# Substitutions in a minibinder against a DUF1311 protein

The target is the DUF1311 domain-containing protein from Profundibacter amoris.

Target sequence: MLPEAGAVAAQELVFSMQATDACIADSGHEGNTEQCIGVSANLCMERTNGGQSTAGMVACMGAELEAWDQRLNAAYAELMAREKAEDKEMADLGSAAPKQSPALLDMQRKWIAYRDARCNYIGAQWGGGSGTGPAVQGCHMVMTGKLALFLQQMLTDY

Starting binder, the first template: DLFQELMNMTFYELEEYMFREYKKARRKAEEKGEEFPIDTDELFDIIKAFWFYLKQEKKEEEAKQ

A model of the two together, with the target as the first chain:
Amino acid sequence: MLPEAGAVAAQELVFSMQATDACIADSGHEGNTEQCIGVSANLCMERTNGGQSTAGMVACMGAELEAWDQRLNAAYAELMAREKAEDKEMADLGSAAPKQSPALLDMQRKWIAYRDARCNYIGAQWGGGSGTGPAVQGCHMVMTGKLALFLQQMLTDY
Amino acid sequence: DLFQELMNMTFYELEEYMFREYKKARRKAEEKGEEFPIDTDELFDIIKAFWFYLKQEKKEEEAKQ
């Protein structure tokens, strides 16, 4: 059996979200933490042997994308649990208030579909050339980071 | 200052910016009935080289502080 894909094209990445977290902390409450998306991938490209190749750039952006995906999923799960509890409390009180948790689920499902379509469109503009991979991966990284930050803010501010 | 903005871009931001400028330039050439001399593979090579150059310039700027 052939080894997993990592063994075939494996590149040991020098990757950490530390720079992203420092950028977010430095931004304070100025409301523009989205500018911090991509900074960890950049350092990964600079520090990783082969990080400035096309494959290295895709891998480094993929690592930051994975970190954002984990943060998004964690924030989503925590927010969903809170909103289900709030929805139950309102129902127990006989309230006709619209439910929060189905709206969150619907938003998430439509966001996934939109992300895939948008990033596919970005990739198609490169015409299948060597820039396609980095453009698609970067699109996924930025969109996922933005939603992760939004859901984290919903947990913190509301 | 555009150069300062470029030095502070992430790779993805620079790639997006240069791709937009490429499409504008290509469209102008097509409107004149001219062939544009750079394809997207050559563009990507230029983006990578420019990215490396900008990072070196930023490091040198930071070293002066």

Nothing here is measured: every structure and outcome is a computed prediction.

## F19Y/T40I

Problem: Binder F19, in helix 2, lies against target Q125 and W126, while binder T40, in helix 3, touches W126. Describe the predicted binding consequence of F19Y/T40I.

Solution: None. The template stays. Both residues keep their packing, and Y19 hydrogen-bonds to the backbone of target Q125, without evident net benefit.

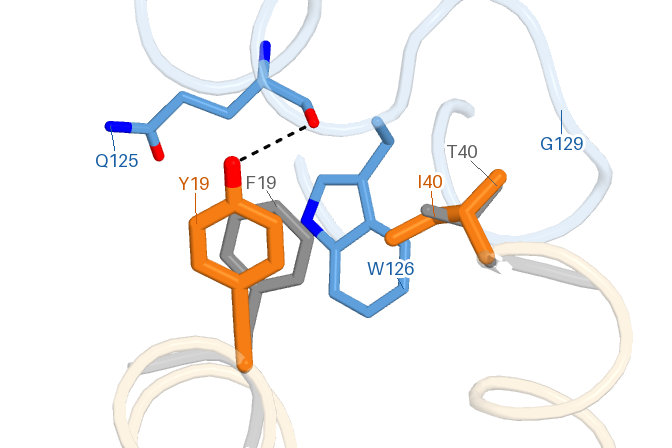
F19Y/T40I is shown with old side chains in gray, new ones in orange, and target Q125, W126 and G129 in blue. In every panel, a dashed line is a polar contact in that particular model; only those that persist from model to model count as bonds in the text.

## F11L/L43Y/F52V

Problem: Binder F11, in helix 2, rests on target M45 and M57. In helix 3, L43 touches target W126 and F52 touches target Q52. Rate F11L/L43Y/F52V as positive, negative or null for predicted affinity.

Solution: Negative, most likely, so the template stays. L11 keeps its partners, but Y43 loses steady contact and V52 only grazes target Q52. Reduced packing may explain the decline.

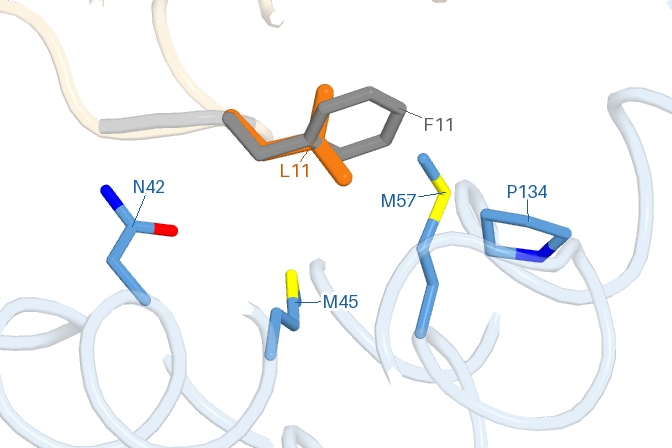
F11L is shown beside target N42, M45 and M57.

## F11M/F19N

Problem: The binder's F11 ring meets target M45 and M57, and its F19 ring meets target Q125 and W126. Identify the impact of F11M/F19N on predicted binding strength.

Solution: Predicted strength falls sharply, and the variant is dropped. Its placement is too uncertain to read contacts from, though losing both rings plausibly removes much hydrophobic surface.

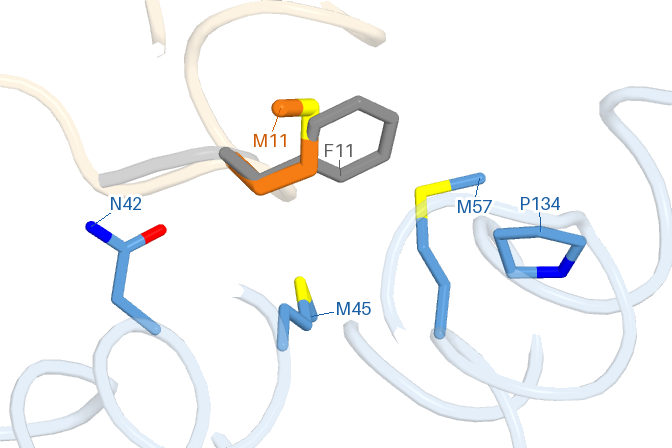
F11M is shown with target N42, M45 and M57.

## Y12H/K48V

Problem: Binder Y12, in helix 2, covers target A135, G138, C139 and V142. K48, in helix 3, leans on target M57. Would Y12H/K48V be predicted to bind less well than the template?

Solution: No, comparable binding is predicted, and the template stays. H12 retains target G138 and V142, and V48 still reaches target M57, which apparently suffices.

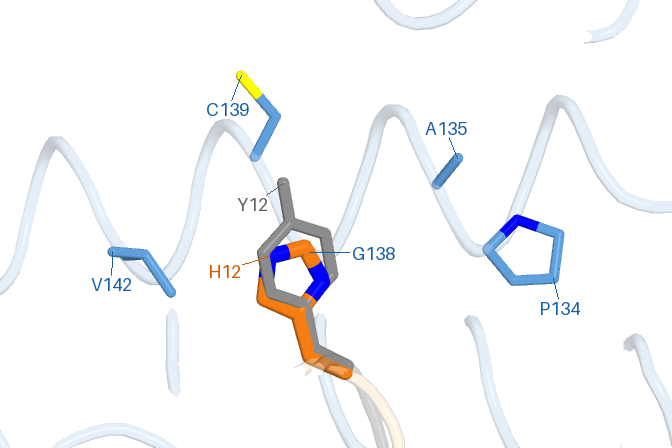
Y12H is shown against target A135, G138, C139 and V142.

## K23L/F52W

Problem: Binder K23, in helix 2, grazes target Q125, and F52 sits against target Q52. Describe the predicted binding consequence of K23L/F52W.

Solution: Improvement. This becomes the template. L23 has no steady contact, W52 stays on target Q52, and binder W51 gains a hydrogen bond to target N42 and packing against E46. The larger ring may reposition its neighbor, but neither substitution is tested alone.

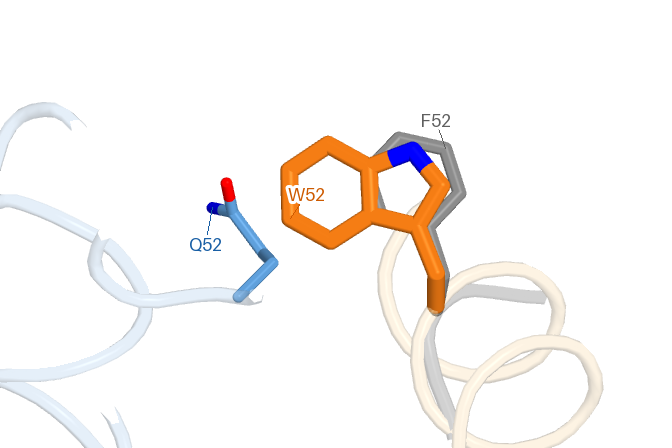
F52W is shown next to target Q52.

## E15G/F19E/L23F

Problem: Along binder helix 2, E15 touches target W126, P134 and A135, F19 touches target Q125 and W126, and L23 has no steady partner. Rate E15G/F19E/L23F as positive, negative or null for predicted affinity.

Solution: Negative, most likely, so the template stays. F23 reaches target Q125, but E19 keeps only target W126 and G15 loses steady contact. Glycine offers no side chain for packing and may also loosen the helix.

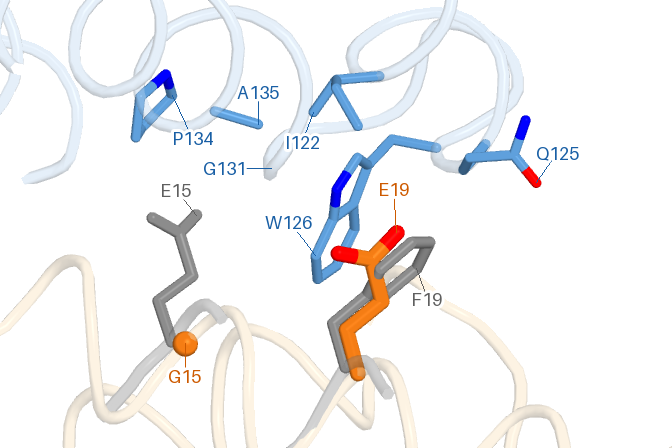
E15G and F19E are shown with target Q125, W126, P134 and A135.

## E15M

Problem: Binder E15 places a charged side chain against target W126, P134 and A135. Identify the impact of E15M on predicted binding strength.

Solution: Predicted strength increases, and E15M joins the template. M15 keeps those partners and adds target G131, while binder Y12 gains a hydrogen bond to the backbone of target C139. Methionine probably suits this nonpolar patch because it packs without burying a charge.

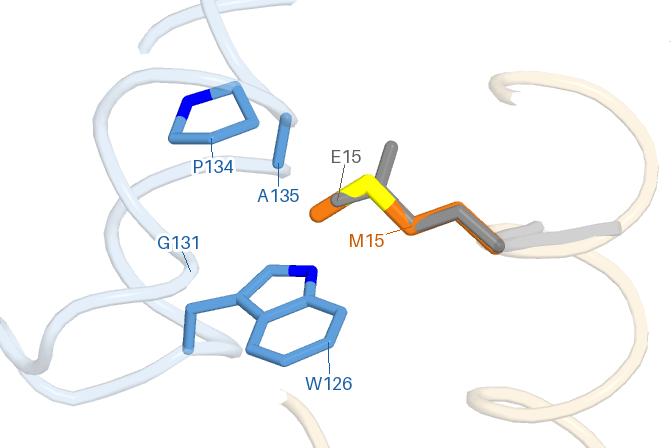
E15M is shown among target W126, G131, P134 and A135.

## F44Q

Problem: Binder F44, in helix 3, nestles among target T54, W126, S130, G131 and P134. Would F44Q be predicted to bind less well than the template?

Solution: Yes, weaker binding is predicted, so F44 stays. Q44 touches only target G131. A flexible, polar amide seems unable to fill the space of the flat, hydrophobic ring.

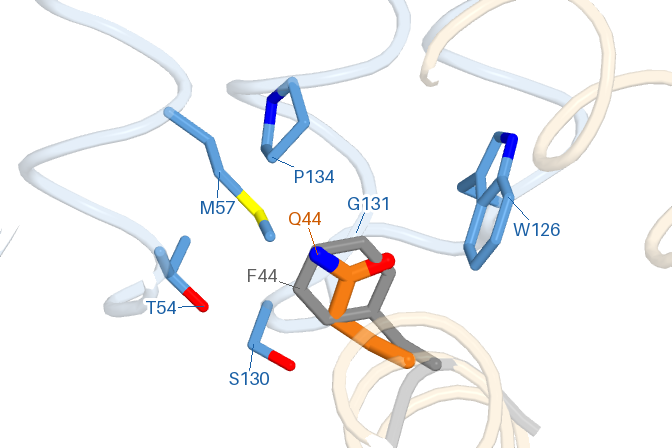
F44Q is shown among target T54, W126, S130, G131 and P134.

## Y12N/W51T

Problem: Binder Y12 now spans target M61, A135, G138, C139 and V142, while W51, in helix 3, lies on target N42. Describe the predicted binding consequence of Y12N/W51T.

Solution: Decline. The template stays. N12 reaches only target G138, and T51 has no steady contact, suggesting that these small polar residues cover too little surface.

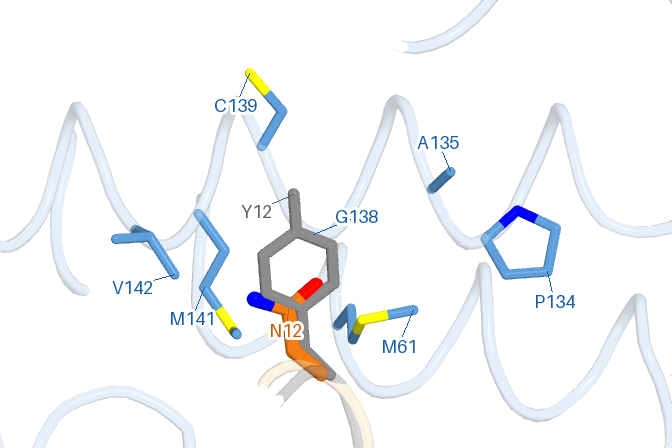
Y12N is shown with target M61, A135, G138, C139 and V142.

## W51F/W52F

Problem: Binder W51 touches target N42, and W52 both touches and hydrogen-bonds to target Q52. Rate W51F/W52F as positive, negative or null for predicted affinity.

Solution: Null, most likely, so the template stays. F51 keeps target N42, while F52 loses the hydrogen bond but contacts target M45, Q52 and M57. Smaller aromatic rings seem adequate here.

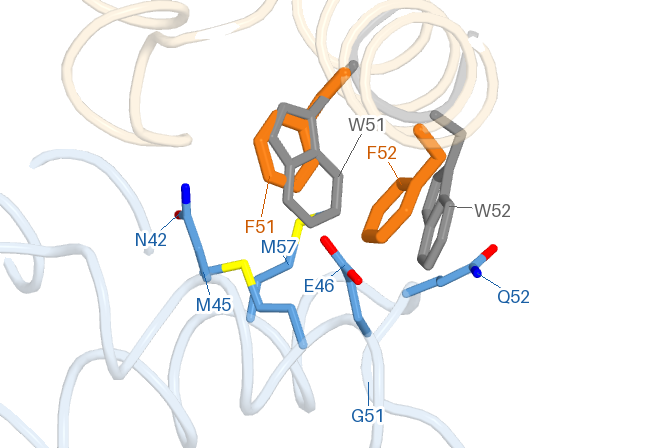
W51F/W52F is shown beside target N42, M45, Q52 and M57.

## F19I/K55R

Problem: Binder F19 lies against target Q125 and W126, while K55, in helix 3, just brushes target N42 and E46. Identify the impact of F19I/K55R on predicted binding strength.

Solution: Predicted strength increases, giving a new template. I19 keeps target W126, binder L23 picks up target Q125, and R55 forms a salt bridge with target E46. Arginine's reach may help, although the variant does not isolate it.

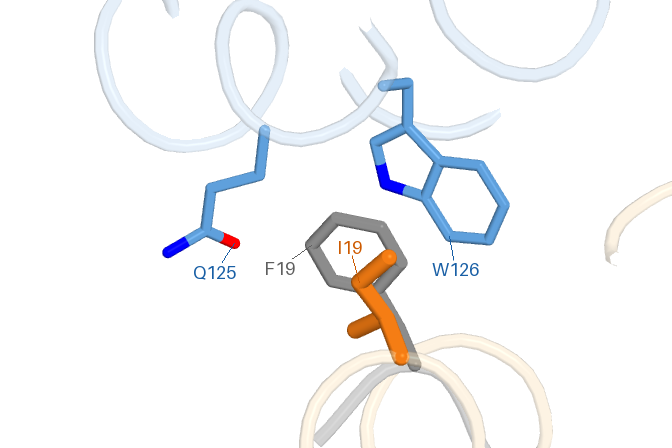
F19I is shown against target Q125 and W126.

## M15T/F44D

Problem: Binder M15 and F44 converge on the patch around target W126 and P134. Would M15T/F44D be predicted to bind less well than the template?

Solution: Yes, far weaker binding is predicted, and the variant is dropped. The modelled complex is too unreliable to assign contacts. Shortening both residues and adding a charge probably disrupts this hydrophobic cluster.

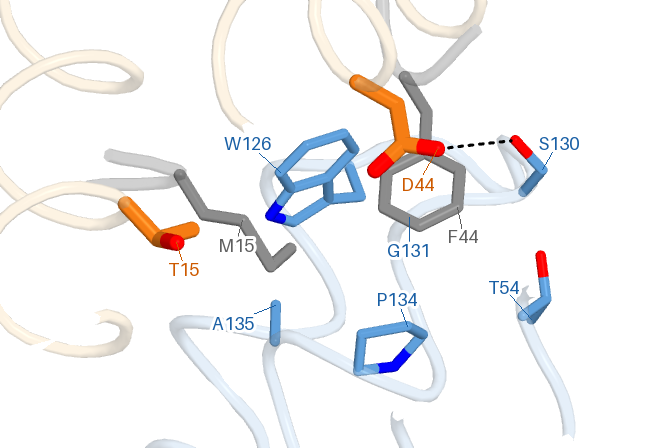
M15T/F44D is shown with target T54, W126, P134 and A135.

## F11H/K48M

Problem: Binder F11 rests on target M45 and M57, while K48 touches target M57 and now hydrogen-bonds to target T54. Describe the predicted binding consequence of F11H/K48M.

Solution: Decline. The template stays. Packing partners persist, but M48 lacks the hydrogen bond. Since a variant with nonpolar V48 is tolerated, polar H11 among the target's methionines is the likelier cause.

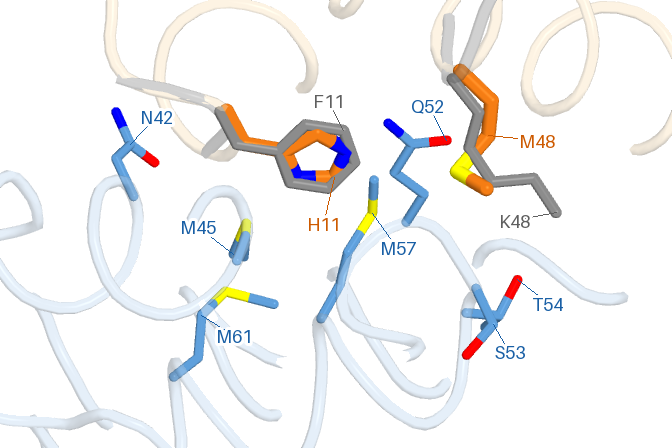
F11H/K48M is shown near target M45, T54 and M57.

## M9L/F44Y

Problem: Binder M9, in a loop, grazes target N42, and F44 sits among target T54, W126, S130, G131 and P134. Rate M9L/F44Y as positive, negative or null for predicted affinity.

Solution: Null, most likely, so the template stays. L9 remains marginal, while Y44 preserves the packing and hydrogen-bonds to target T54. The ring appears to matter more than the hydroxyl.

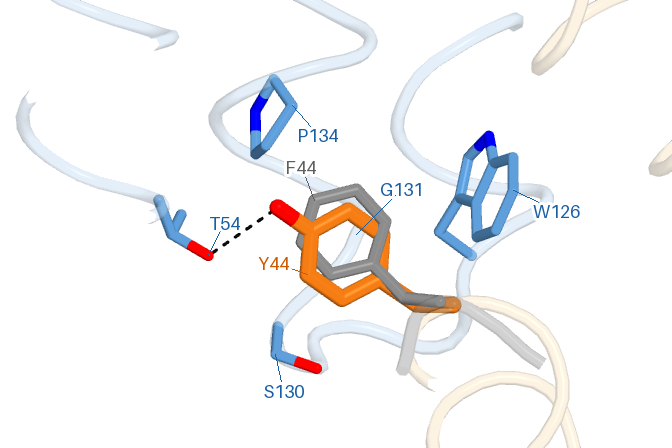
F44Y is shown among target T54, W126, S130, G131 and P134.

## Y12M/K59Y

Problem: Binder Y12 covers target A135, G138, C139 and V142, and K59, in helix 3, skims target E46. Identify the impact of Y12M/K59Y on predicted binding strength.

Solution: Predicted strength decreases, so the template stays. M12 loses target C139 and V142, and Y59 finds no steady partner. A ring at position 12 may cover this target helix better than a flexible chain.

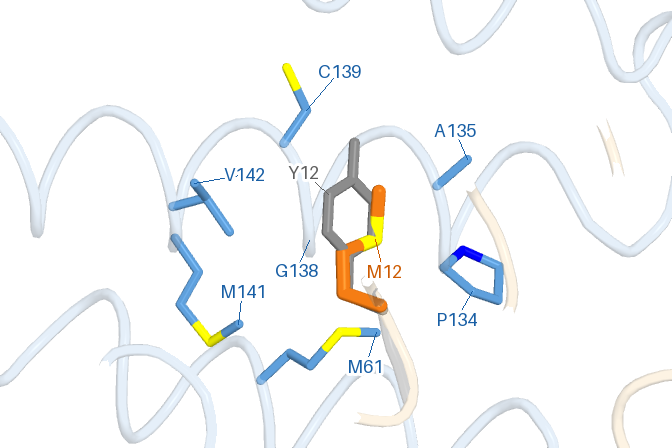
Y12M is shown against target A135, G138, C139 and V142.

## T10G/K48H/W51Y

Problem: Binder loop residue T10 touches target G38 and N42, K48 engages target T54 and M57, and W51 lies on target N42. Would T10G/K48H/W51Y be predicted to bind less well than the template?

Solution: No, better binding is predicted, and this becomes the template. G10 only grazes target N42. H48 keeps target M57 and trades the T54 hydrogen bond for one to the backbone of target Q52, while Y51 shifts onto M57. Rings gathering around that methionine may help, but the credit cannot be divided.

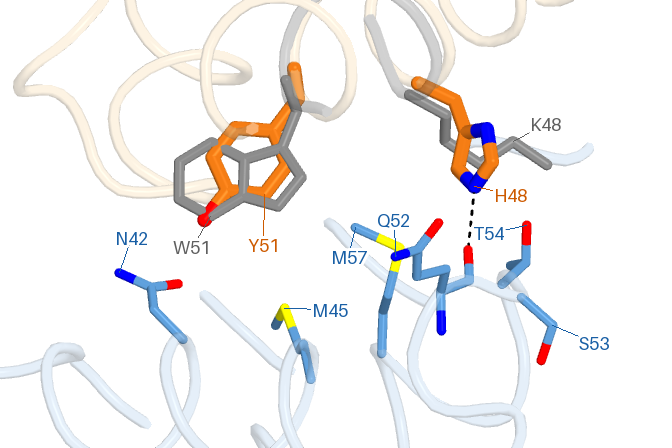
K48H and W51Y are shown with target N42, Q52, T54 and M57.

## F11K/H48D

Problem: Binder F11 now contacts target M45, M57 and M61, while H48 engages target Q52 and M57. Describe the predicted binding consequence of F11K/H48D.

Solution: Decline. The predicted drop is steep, and the template stays. K11 hydrogen-bonds to target Q52 but loses M45 and M61, D48 scarcely reaches the target, and binder Y51 and W52 lose packing. Charges probably sit poorly on this methionine-rich surface.

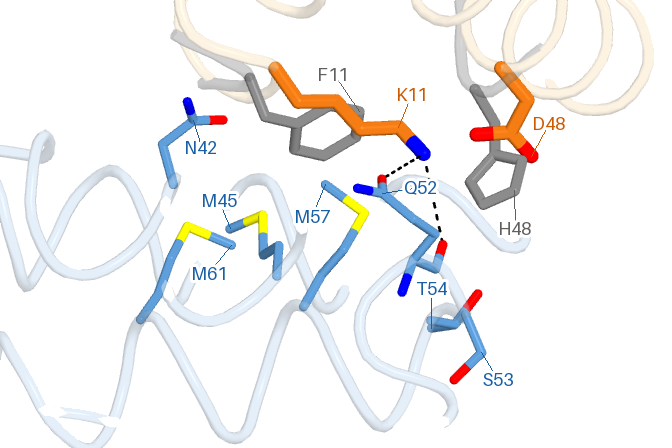
F11K/H48D is shown near target M45, Q52, M57 and M61.

## What the target wants

The best design carries T10G/E15M/F19I/K23L/K48H/W51Y/F52W/K55R and is predicted to bind far better than the start.

Final sequence: DLFQELMNMGFYELMEYMIREYLKARRKAEEKGEEFPIDTDELFDIIHAFYWYLRQEKKEEEAKQ

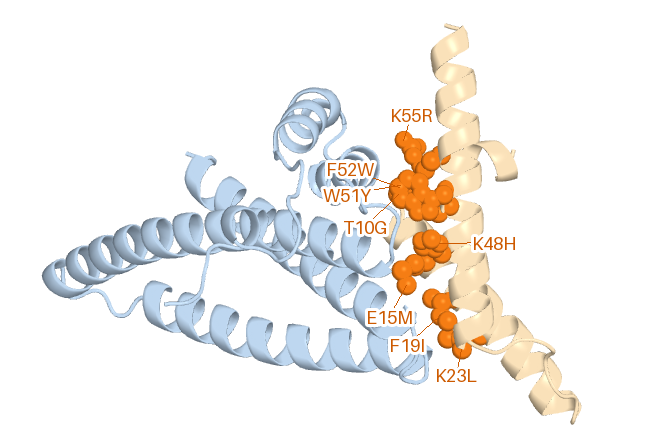
The final complex is shown with the target pale blue, the binder pale orange and the substituted side chains as orange spheres.

The predictions favor hydrophobic cover around target W126 and P134: an aromatic ring at binder position 44, methionine at 15 and a sizeable nonpolar or aromatic residue at 19, supported by binder T40, L43 and I47. Positions 15 and 44 have the cleanest evidence, since each is changed alone.

Around target M45 and M57, they favor binder F11, whose backbone also hydrogen-bonds to target N42, with aromatic rings at 51 and 52. Binder H48 fits beside them. A ring at binder position 12 suits target G138 and V142, and binder R55 can pair with target E46.

The predictions disfavor variants that put polar or charged residues at binder positions 11 and 44 in place of a hydrophobic ring, or that strip away packing at 12, 15, 19, 51 and 52. An added hydrogen bond does not reliably improve predicted binding or make up for lost packing.